# Side-Chain Replacements in a Minibinder for a DUF1653 Protein

The starting design is a helical minibinder of 68 residues, modelled against the strands and loops of a DUF1653 domain-containing protein.

Target sequence: MSNSHSTPDPSTHGAGDPLPPLPEAPVGRYRHYKGGEYEVRGVVRHSETLEPLVLYVPLYNDSGLWVRPYDMFFGTVEIDGVTQPRFARIPG

Starting binder sequence: SSYGKTFKELLIDAIKEIEEYYEEFLKTGDIELIRKKGEQFFDGDPRPRYLYRYFKKVLKFLEKLANQ

Co-folded model of the target and the binder:
Amino acid sequence: MSNSHSTPDPSTHGAGDPLPPLPEAPVGRYRHYKGGEYEVRGVVRHSETLEPLVLYVPLYNDSGLWVRPYDMFFGTVEIDGVTQPRFARIPG
Amino acid sequence: SSYGKTFKELLIDAIKEIEEYYEEFLKTGDIELIRKKGEQFFDGDPRPRYLYRYFKKVLKFLEKLANQ
């Protein structure tokens, strides 16, 4: 069960009952824990599963736009016993 | 670095990485090390993640062998 229900979400004030609201994501630049940099463009809904997906683009190639599950993108990883964000927001 | 590689070359690199996990398992039996390596290898650049499910199948097979 996804448990982000306490988070304020501007889309919930007018959203229809059968469609879960999309979570928000700060747009801008992020760094993956392996060092690659990305730009987050927003959050989209998978048309078959309704799963929220982060829409993003790698800044180190020209492969264009990609999606990744929201909870994965904004989740954490454990590297050598240290828990850290998978993608951390950075200036710019 | 993957920055100058074609998509096909990236997939070949991912296949080679996964194939090395068989050899590493035979040498060490250390399934947790292999899991960490593969999760980190596939966690970044989205292009080779096309083969992430294949990695997970290989990992599951090796896990069964390690638990005998």
């Amino acid at each position: 069960m996804s448990n982000s229900h306490s988070t304020p979400d501007p889309s919930t004030h007018g959203a229809g009952d059968p469609l879960p609201p999309l979570p928000e994501a700060p747009v801008g630049r992020y760094r993956h824990y392996k060092g690659g940099e990305y730009e987050v463009r927003g959050v989209v809904r998978h048309s078959e599963t309704l799963e929220p997906l982060v829409l993003y683009v790698p800044l180190y190639n020209d492969s264009g736009l990609w999606v990744r599950p929201y909870d994965m993108f904004f989740g954490t990883v454990e590297i050598d016993g240290v828990t850290q964000p998978r993608f951390a927001r950075i200036p710019g | 670095s993957s920055y100058g590689k074609t998509f096909k070359e990236l997939l070949i690199d991912a296949i080679k990485e996964i194939e090395e996990y068989y050899e590493e398992f035979l040498k060490t039996g250390d399934i947790e090390l292999i899991r960490k390596k593969g999760e980190q290898f596939f966690d970044g650049d989205p292009r080779p993640r096309y083969l992430y499910r294949y990695f997970k199948k290989v990992l599951k097979f090796l896990e069964k062998l390690a638990n005998q």

The binder presents its second and third helices and the loop between them. From helix 2, Gln40 and Phe41 meet the target around Tyr33 and Lys34. In the loop, Asp43 pairs with target Arg68 and Arg86, while Pro46 and Arg47 of helix 3 rest against target Trp66.

All structures and effects on binding here are computed, not measured, and may be mistaken. Each step makes replacements in the parent sequence, the best binder design up to that point.

## The central loop and its flanking helices

Step 1 changes Tyr3 to Phe, Phe41 to Trp and Asp43 to Glu. Tyr3 grazes target Tyr60, the Phe41 backbone hydrogen-bonds to target Lys34, and Asp43 bonds to target His32 and Tyr33 as well as both arginines. Predicted affinity falls sharply, and no reliable binding pose emerges. The longer glutamate may fit the aspartate's polar network poorly, although any of the replacements could contribute.

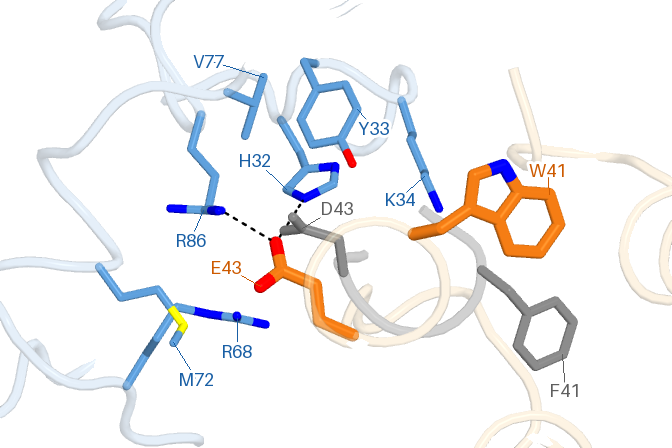
Asp43 to Glu and Phe41 to Trp, with old side chains gray, new ones orange, and target residues including His32, Lys34, Arg68 and Arg86 blue. Dashes in these pictures mark polar contacts in a single prediction; the text follows the consensus of the predictions, so the two can differ.

Step 2 changes Gln40 to Asn, Asp45 to Tyr and Pro46 to Lys. On the target, Gln40 touches Tyr33, Lys34 and Ile79, Asp45 touches Tyr60, and Pro46 lies against Pro58 and Trp66. The variant is predicted to bind much worse and cannot be placed with confidence. Losing the compact, rigid proline is one possible cause.

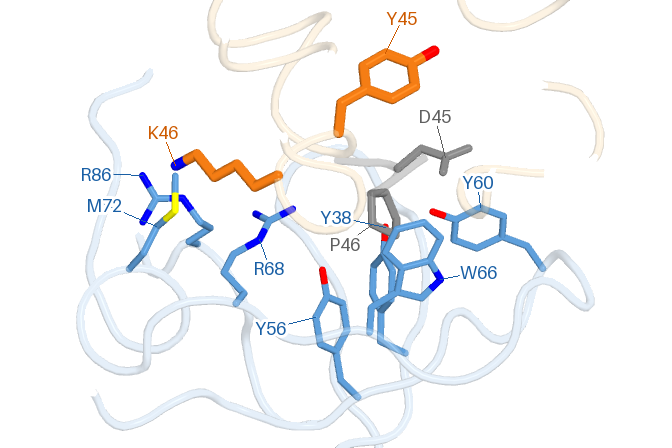
Asp45 to Tyr and Pro46 to Lys, superimposed on the parent's pose near target Tyr56, Tyr60 and Trp66.

Step 3 changes Pro48 to Met, at a helix 3 position with no lasting target contact. This design outperforms the parent sequence in silico, and Met48 is carried forward. Methionine makes no lasting contact either, but binder Tyr3 gains a hydrogen bond to the backbone of target Gly36, and Asp45 gains one to target Tyr60. Binder Asp43 loses a backbone bond to target His32, and Arg47 leaves target Ser63. The benefit is probably indirect: proline restricts the backbone, and removing it may let the helix settle differently.

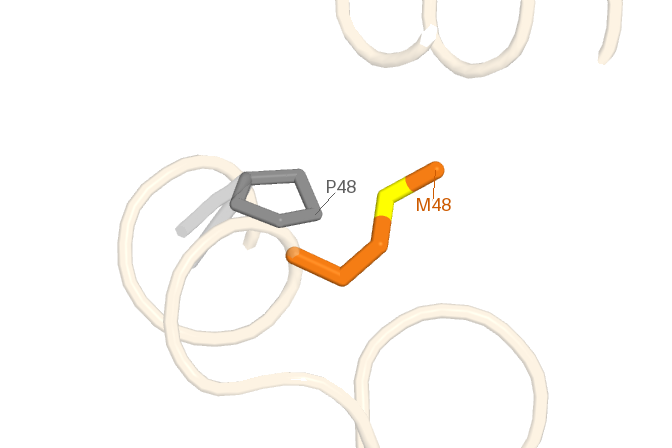
Pro48 to Met, with no target residue near enough to show.

Step 4 changes Arg47 to Tyr and Arg49 to Val. Arg47 lies on target Trp66, while Arg49 touches target Met72 and the similarly charged Arg68. The pair is expected to enhance affinity, and both are kept. Tyr47 contacts target Ser63 and Trp66, Val49 contacts target Arg68, and the binder's Gly44 backbone exchanges a bond to target Arg68 for bonds to His32 and Tyr38. Aromatic packing and relief of charge repulsion are both plausible contributors.

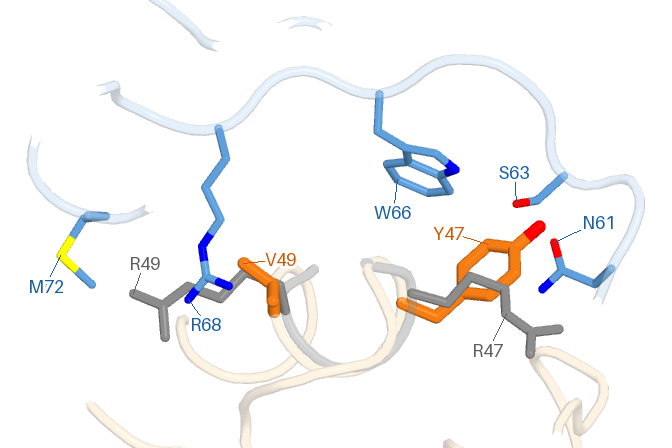
Arg47 to Tyr and Arg49 to Val beside target Ser63, Trp66, Arg68 and Met72.

Step 5 changes Gln40 to His and Phe41 to Ala. Both original residues bond through their backbones to target Lys34, and Gln40 also leans on target Tyr33 and Ile79. The variant underperforms badly in silico, with no dependable pose. This comparison alone cannot separate the two replacements.

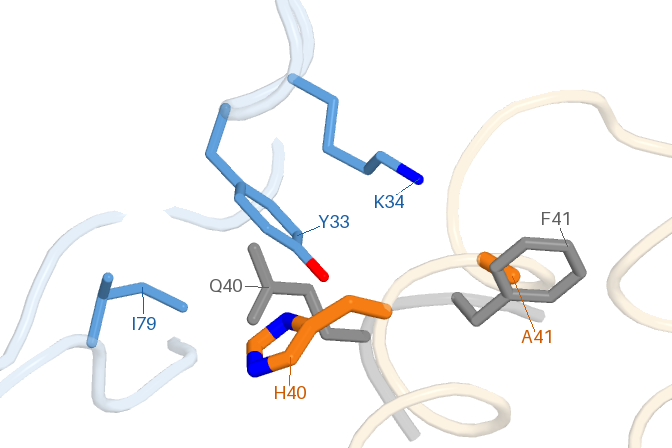
Gln40 to His and Phe41 to Ala near target Tyr33, Lys34 and Ile79.

Step 6 changes Glu39 to Ile and Val49 to Ile. Glu39 only brushes target Tyr33, and Val49 sits against target Arg68. Predicted affinity falls. Each isoleucine touches what its predecessor did, so the contacts leave the decline unexplained.

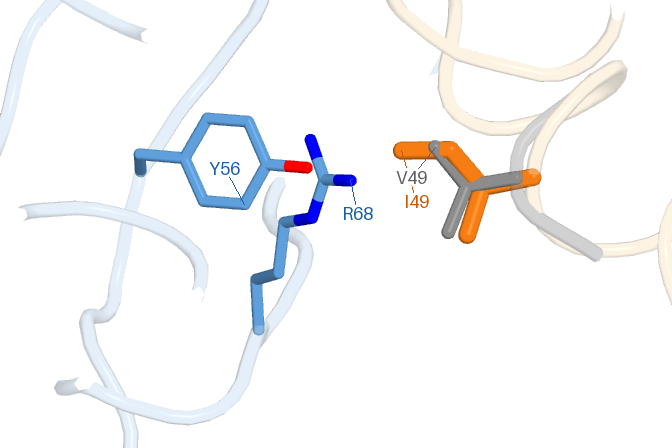
Val49 to Ile beside target Tyr56 and Arg68.

Step 7 changes only Phe41 to Ala, where the binder backbone bonds to target Lys34. The replacement is expected to reduce affinity greatly, and the model finds no convincing complex. It is therefore sufficient to account for step 5. Since alanine could make the same backbone bond, the phenyl ring probably supports the binder's own structure next to the loop.

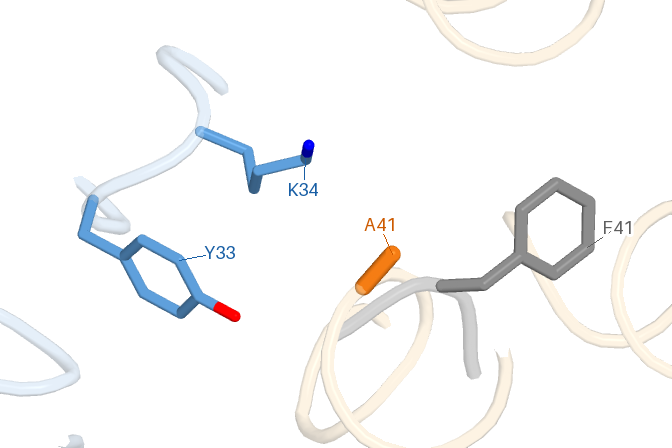
Phe41 to Ala near target Tyr33 and Lys34.

Step 8 changes Pro46 to Arg, Tyr47 to Leu and Val49 to Ala. On the target, Pro46 contacts Tyr56, Pro58 and Trp66, Tyr47 contacts Ser63 and Trp66, and Val49 contacts Arg68. Binding is predicted to be far worse, and the pose becomes uncertain. Together the replacements probably spoil the fit of helix 3 against this largely nonpolar patch.

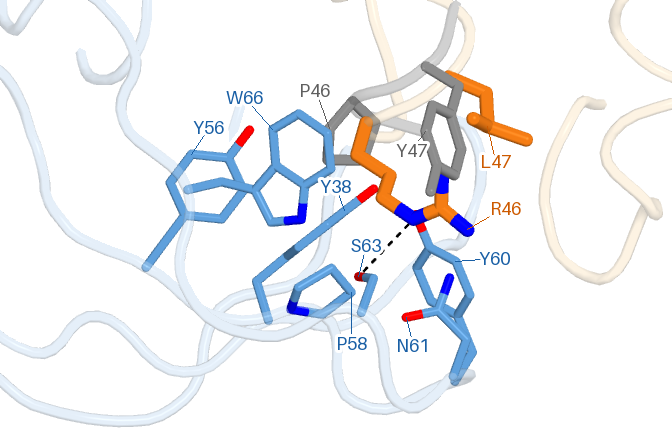
Pro46 to Arg and Tyr47 to Leu near target Tyr56, Pro58, Ser63 and Trp66.

## The amino-terminal region and the central contacts

Step 9 changes Leu11 to Glu, Tyr21 to Leu and Gln40 to His. The first two, in helix 1, have no persistent target contact, whereas Gln40 touches target Tyr33, Lys34 and Ile79. Predicted affinity rises, and all three enter the parent sequence. His40 keeps the backbone bond to target Lys34, lies against Tyr33 and Lys34, and adds a hydrogen bond to Tyr33. Binder Phe7 now reaches target Ser63 and Trp66, while Pro46 loses target Tyr56 and Tyr47 loses target Ser63. A ring that both packs and hydrogen-bonds may suit position 40, but the helix 1 replacements could also help by repositioning Phe7.

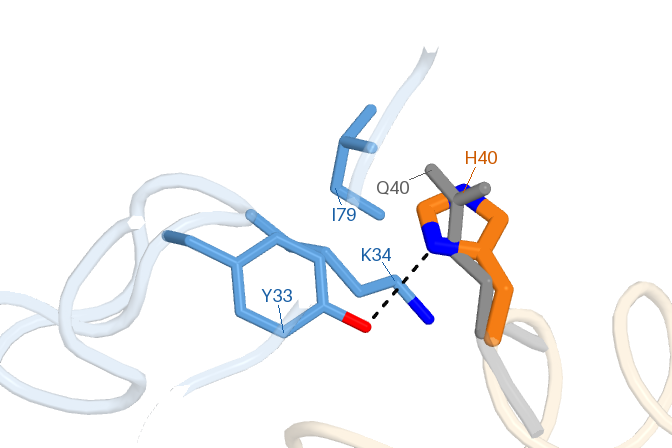
Gln40 to His beside target Tyr33, Lys34 and Ile79.

Step 10 changes Glu39 to Lys, Asp43 to Leu and Gly44 to Leu. Glu39 has no stable target partner, Asp43 forms salt bridges with target Arg68 and Arg86, and the Gly44 backbone bonds to target His32 and Tyr38. Predicted affinity drops steeply, leaving no trustworthy pose. Leucine cannot pair with the arginines, and a bulky residue in place of glycine may distort the loop.

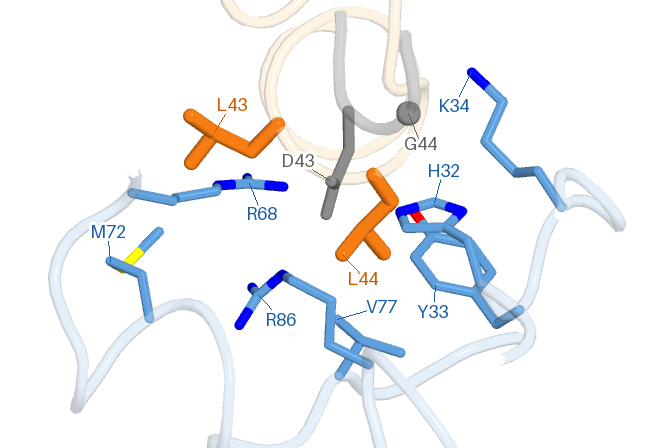
Asp43 to Leu and Gly44 to Leu, overlaid on the parent's pose near target His32, Tyr33, Arg68 and Arg86.

Step 11 changes Gly4 to Asp and Phe7 to Tyr. Gly4 skims target Tyr60, and Phe7 rests on target Ser63 and Trp66. The variant performs about as well in silico, and the parent sequence is retained. Asp4 has no regular contact and Tyr7 meets its partners only lightly, while binder Tyr3 gains a hydrogen bond to the backbone of target Lys34. Small gains and losses may cancel.

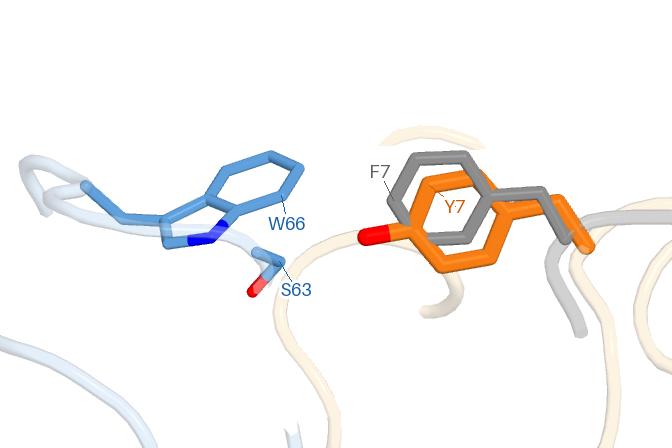
Phe7 to Tyr beside target Ser63 and Trp66.

Step 12 changes His40 to Gln, Tyr47 to Arg and Val49 to Arg, restoring the starting residues there. His40 engages target Tyr33 and Lys34, Tyr47 target Trp66, and Val49 target Arg68. The combination is predicted to bind worse. Gln40 regains target Ile79 but lacks the hydrogen bond to Tyr33, and Arg49 again puts positive charge beside target Arg68. Arg47 still touches target Trp66, but binder Phe7 loses its packing. The result agrees with the interpretations of steps 4 and 9 without isolating a cause.

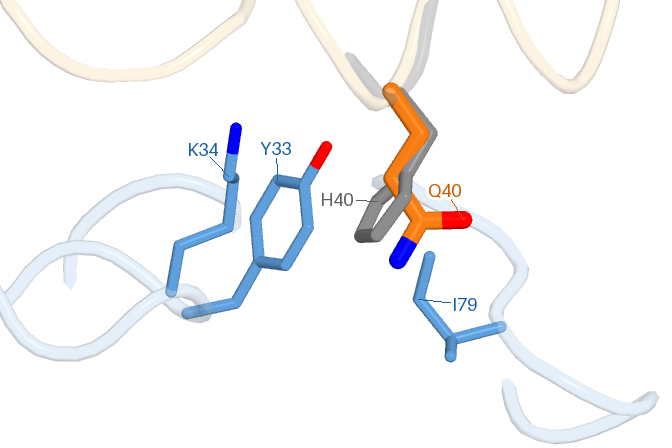
His40 to Gln near target Tyr33, Lys34 and Ile79.

Step 13 changes Phe7 to Tyr, Asp43 to Glu and Pro46 to Gln. Phe7 and Pro46 both touch target Trp66, and Asp43 bridges target Arg68 and Arg86. In silico, the design underperforms by a wide margin and has no well-defined pose. Because Tyr7 is tolerated in step 11, positions 43 and 46 are the likelier sources.

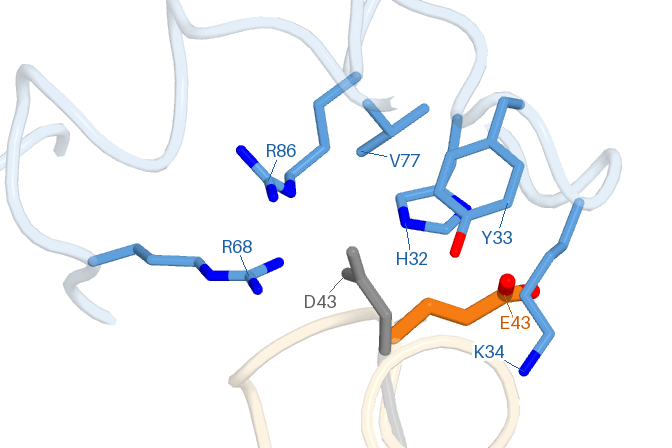
Asp43 to Glu, placed on the parent's pose among target His32, Tyr33, Arg68 and Arg86.

Step 14 changes Tyr3 to Phe. The tyrosine lies across target Gly35, Gly36 and Tyr60 and hydrogen-bonds to the Gly36 backbone. Predicted affinity is essentially unchanged, so Tyr3 stays. Phenylalanine loses the hydrogen bond but keeps the packing and also touches target Lys34, suggesting that the hydroxyl is dispensable. The loss in step 1 thus probably arises at position 41 or 43.

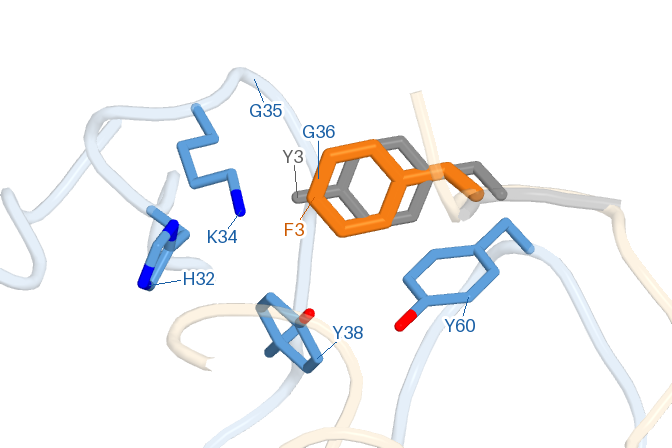
Tyr3 to Phe against target Lys34, Gly35, Gly36 and Tyr60.

Step 15 changes Tyr3 to Val, Asp43 to Glu and Gly44 to Asn. Tyr3 covers target Gly35 and Gly36, Asp43 pairs with the target arginines, and Gly44 bonds to target His32 and Tyr38. A large reduction in affinity is expected, and no credible pose is found. Every variant containing Glu43 fares this way, which suggests that charge alone is insufficient, although glutamate is never tested by itself.

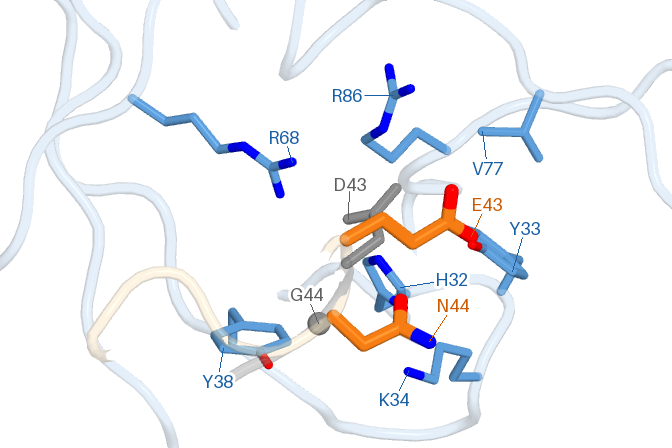
Asp43 to Glu and Gly44 to Asn, superimposed on the parent's pose near target His32, Tyr38, Arg68 and Arg86.

## Helix 3 at target Trp66

Step 16 changes Tyr47 to Gln, where the ring lies against target Trp66. The variant underperforms the parent sequence in silico. Gln47 still reaches the tryptophan, but binder Phe7 loses target Ser63 and Trp66, and His40 loses its hydrogen bond to target Tyr33. A flexible polar side chain may steady the surrounding interface less well than a ring.

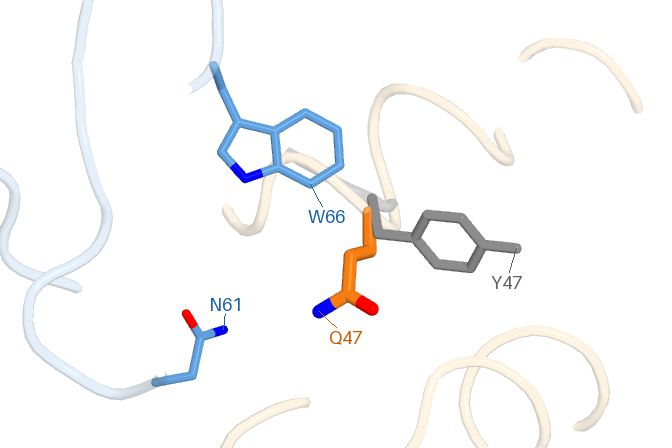
Tyr47 to Gln beside target Asn61 and Trp66.

Step 17 changes Tyr47 to Phe, at the same contact with target Trp66. The design is predicted to bind about equally well, and Tyr47 remains. Phe47 preserves the packing, so the aromatic ring appears to matter more than its hydroxyl.

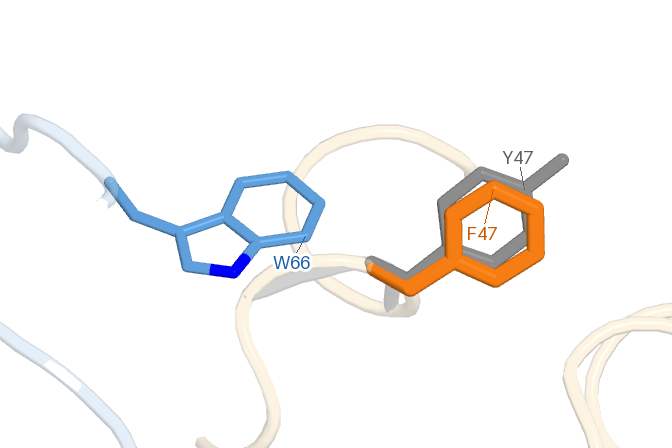
Tyr47 to Phe against target Trp66.

## The whole interface

The best design overall comes from step 9 and is predicted to bind far better than the start, with a confidently modelled interface. It carries Leu11 to Glu, Tyr21 to Leu, Gln40 to His, Arg47 to Tyr, Pro48 to Met and Arg49 to Val.

Final binder sequence: SSYGKTFKELEIDAIKEIEELYEEFLKTGDIELIRKKGEHFFDGDPYMVYLYRYFKKVLKFLEKLANQ

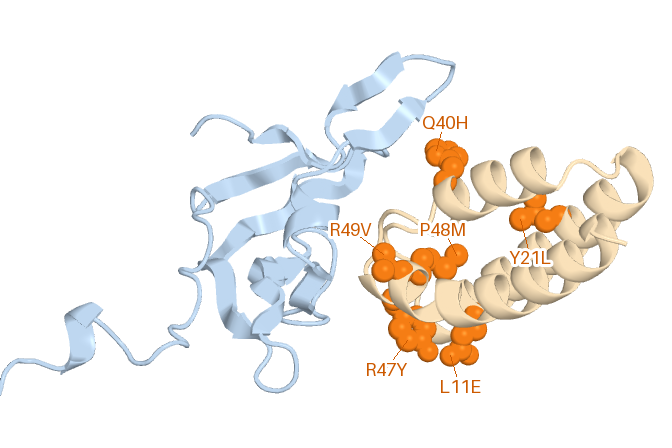
The final complex, with the target pale blue, the binder pale orange and side chains that differ from the start as orange spheres.

The predictions favor a binder loop with Asp43 facing target His32, Arg68 and Arg86, followed by Gly44 bonding through its backbone and Asp45 meeting target Tyr60. Beside the loop, they favor keeping Phe41, probably as structural support, and Pro46 against target Pro58 and Trp66. Position 47 does best with an aromatic ring, either Tyr or Phe, and position 48 with Met over Pro. His40 at target Tyr33 and a small, uncharged Val49 at target Arg68 are also favored, though only on evidence from combined replacements. Near the binder's amino terminus, rings at positions 3 and 7 cover target Gly36 and Trp66 respectively.

The clearest things to avoid are alanine at binder position 41 and glutamine at 47. The combined replacements also argue against positive charge next to target Arg68, and against disturbing binder Asp43, Gly44 or Pro46, since every variant altering one of those three is predicted to bind far worse.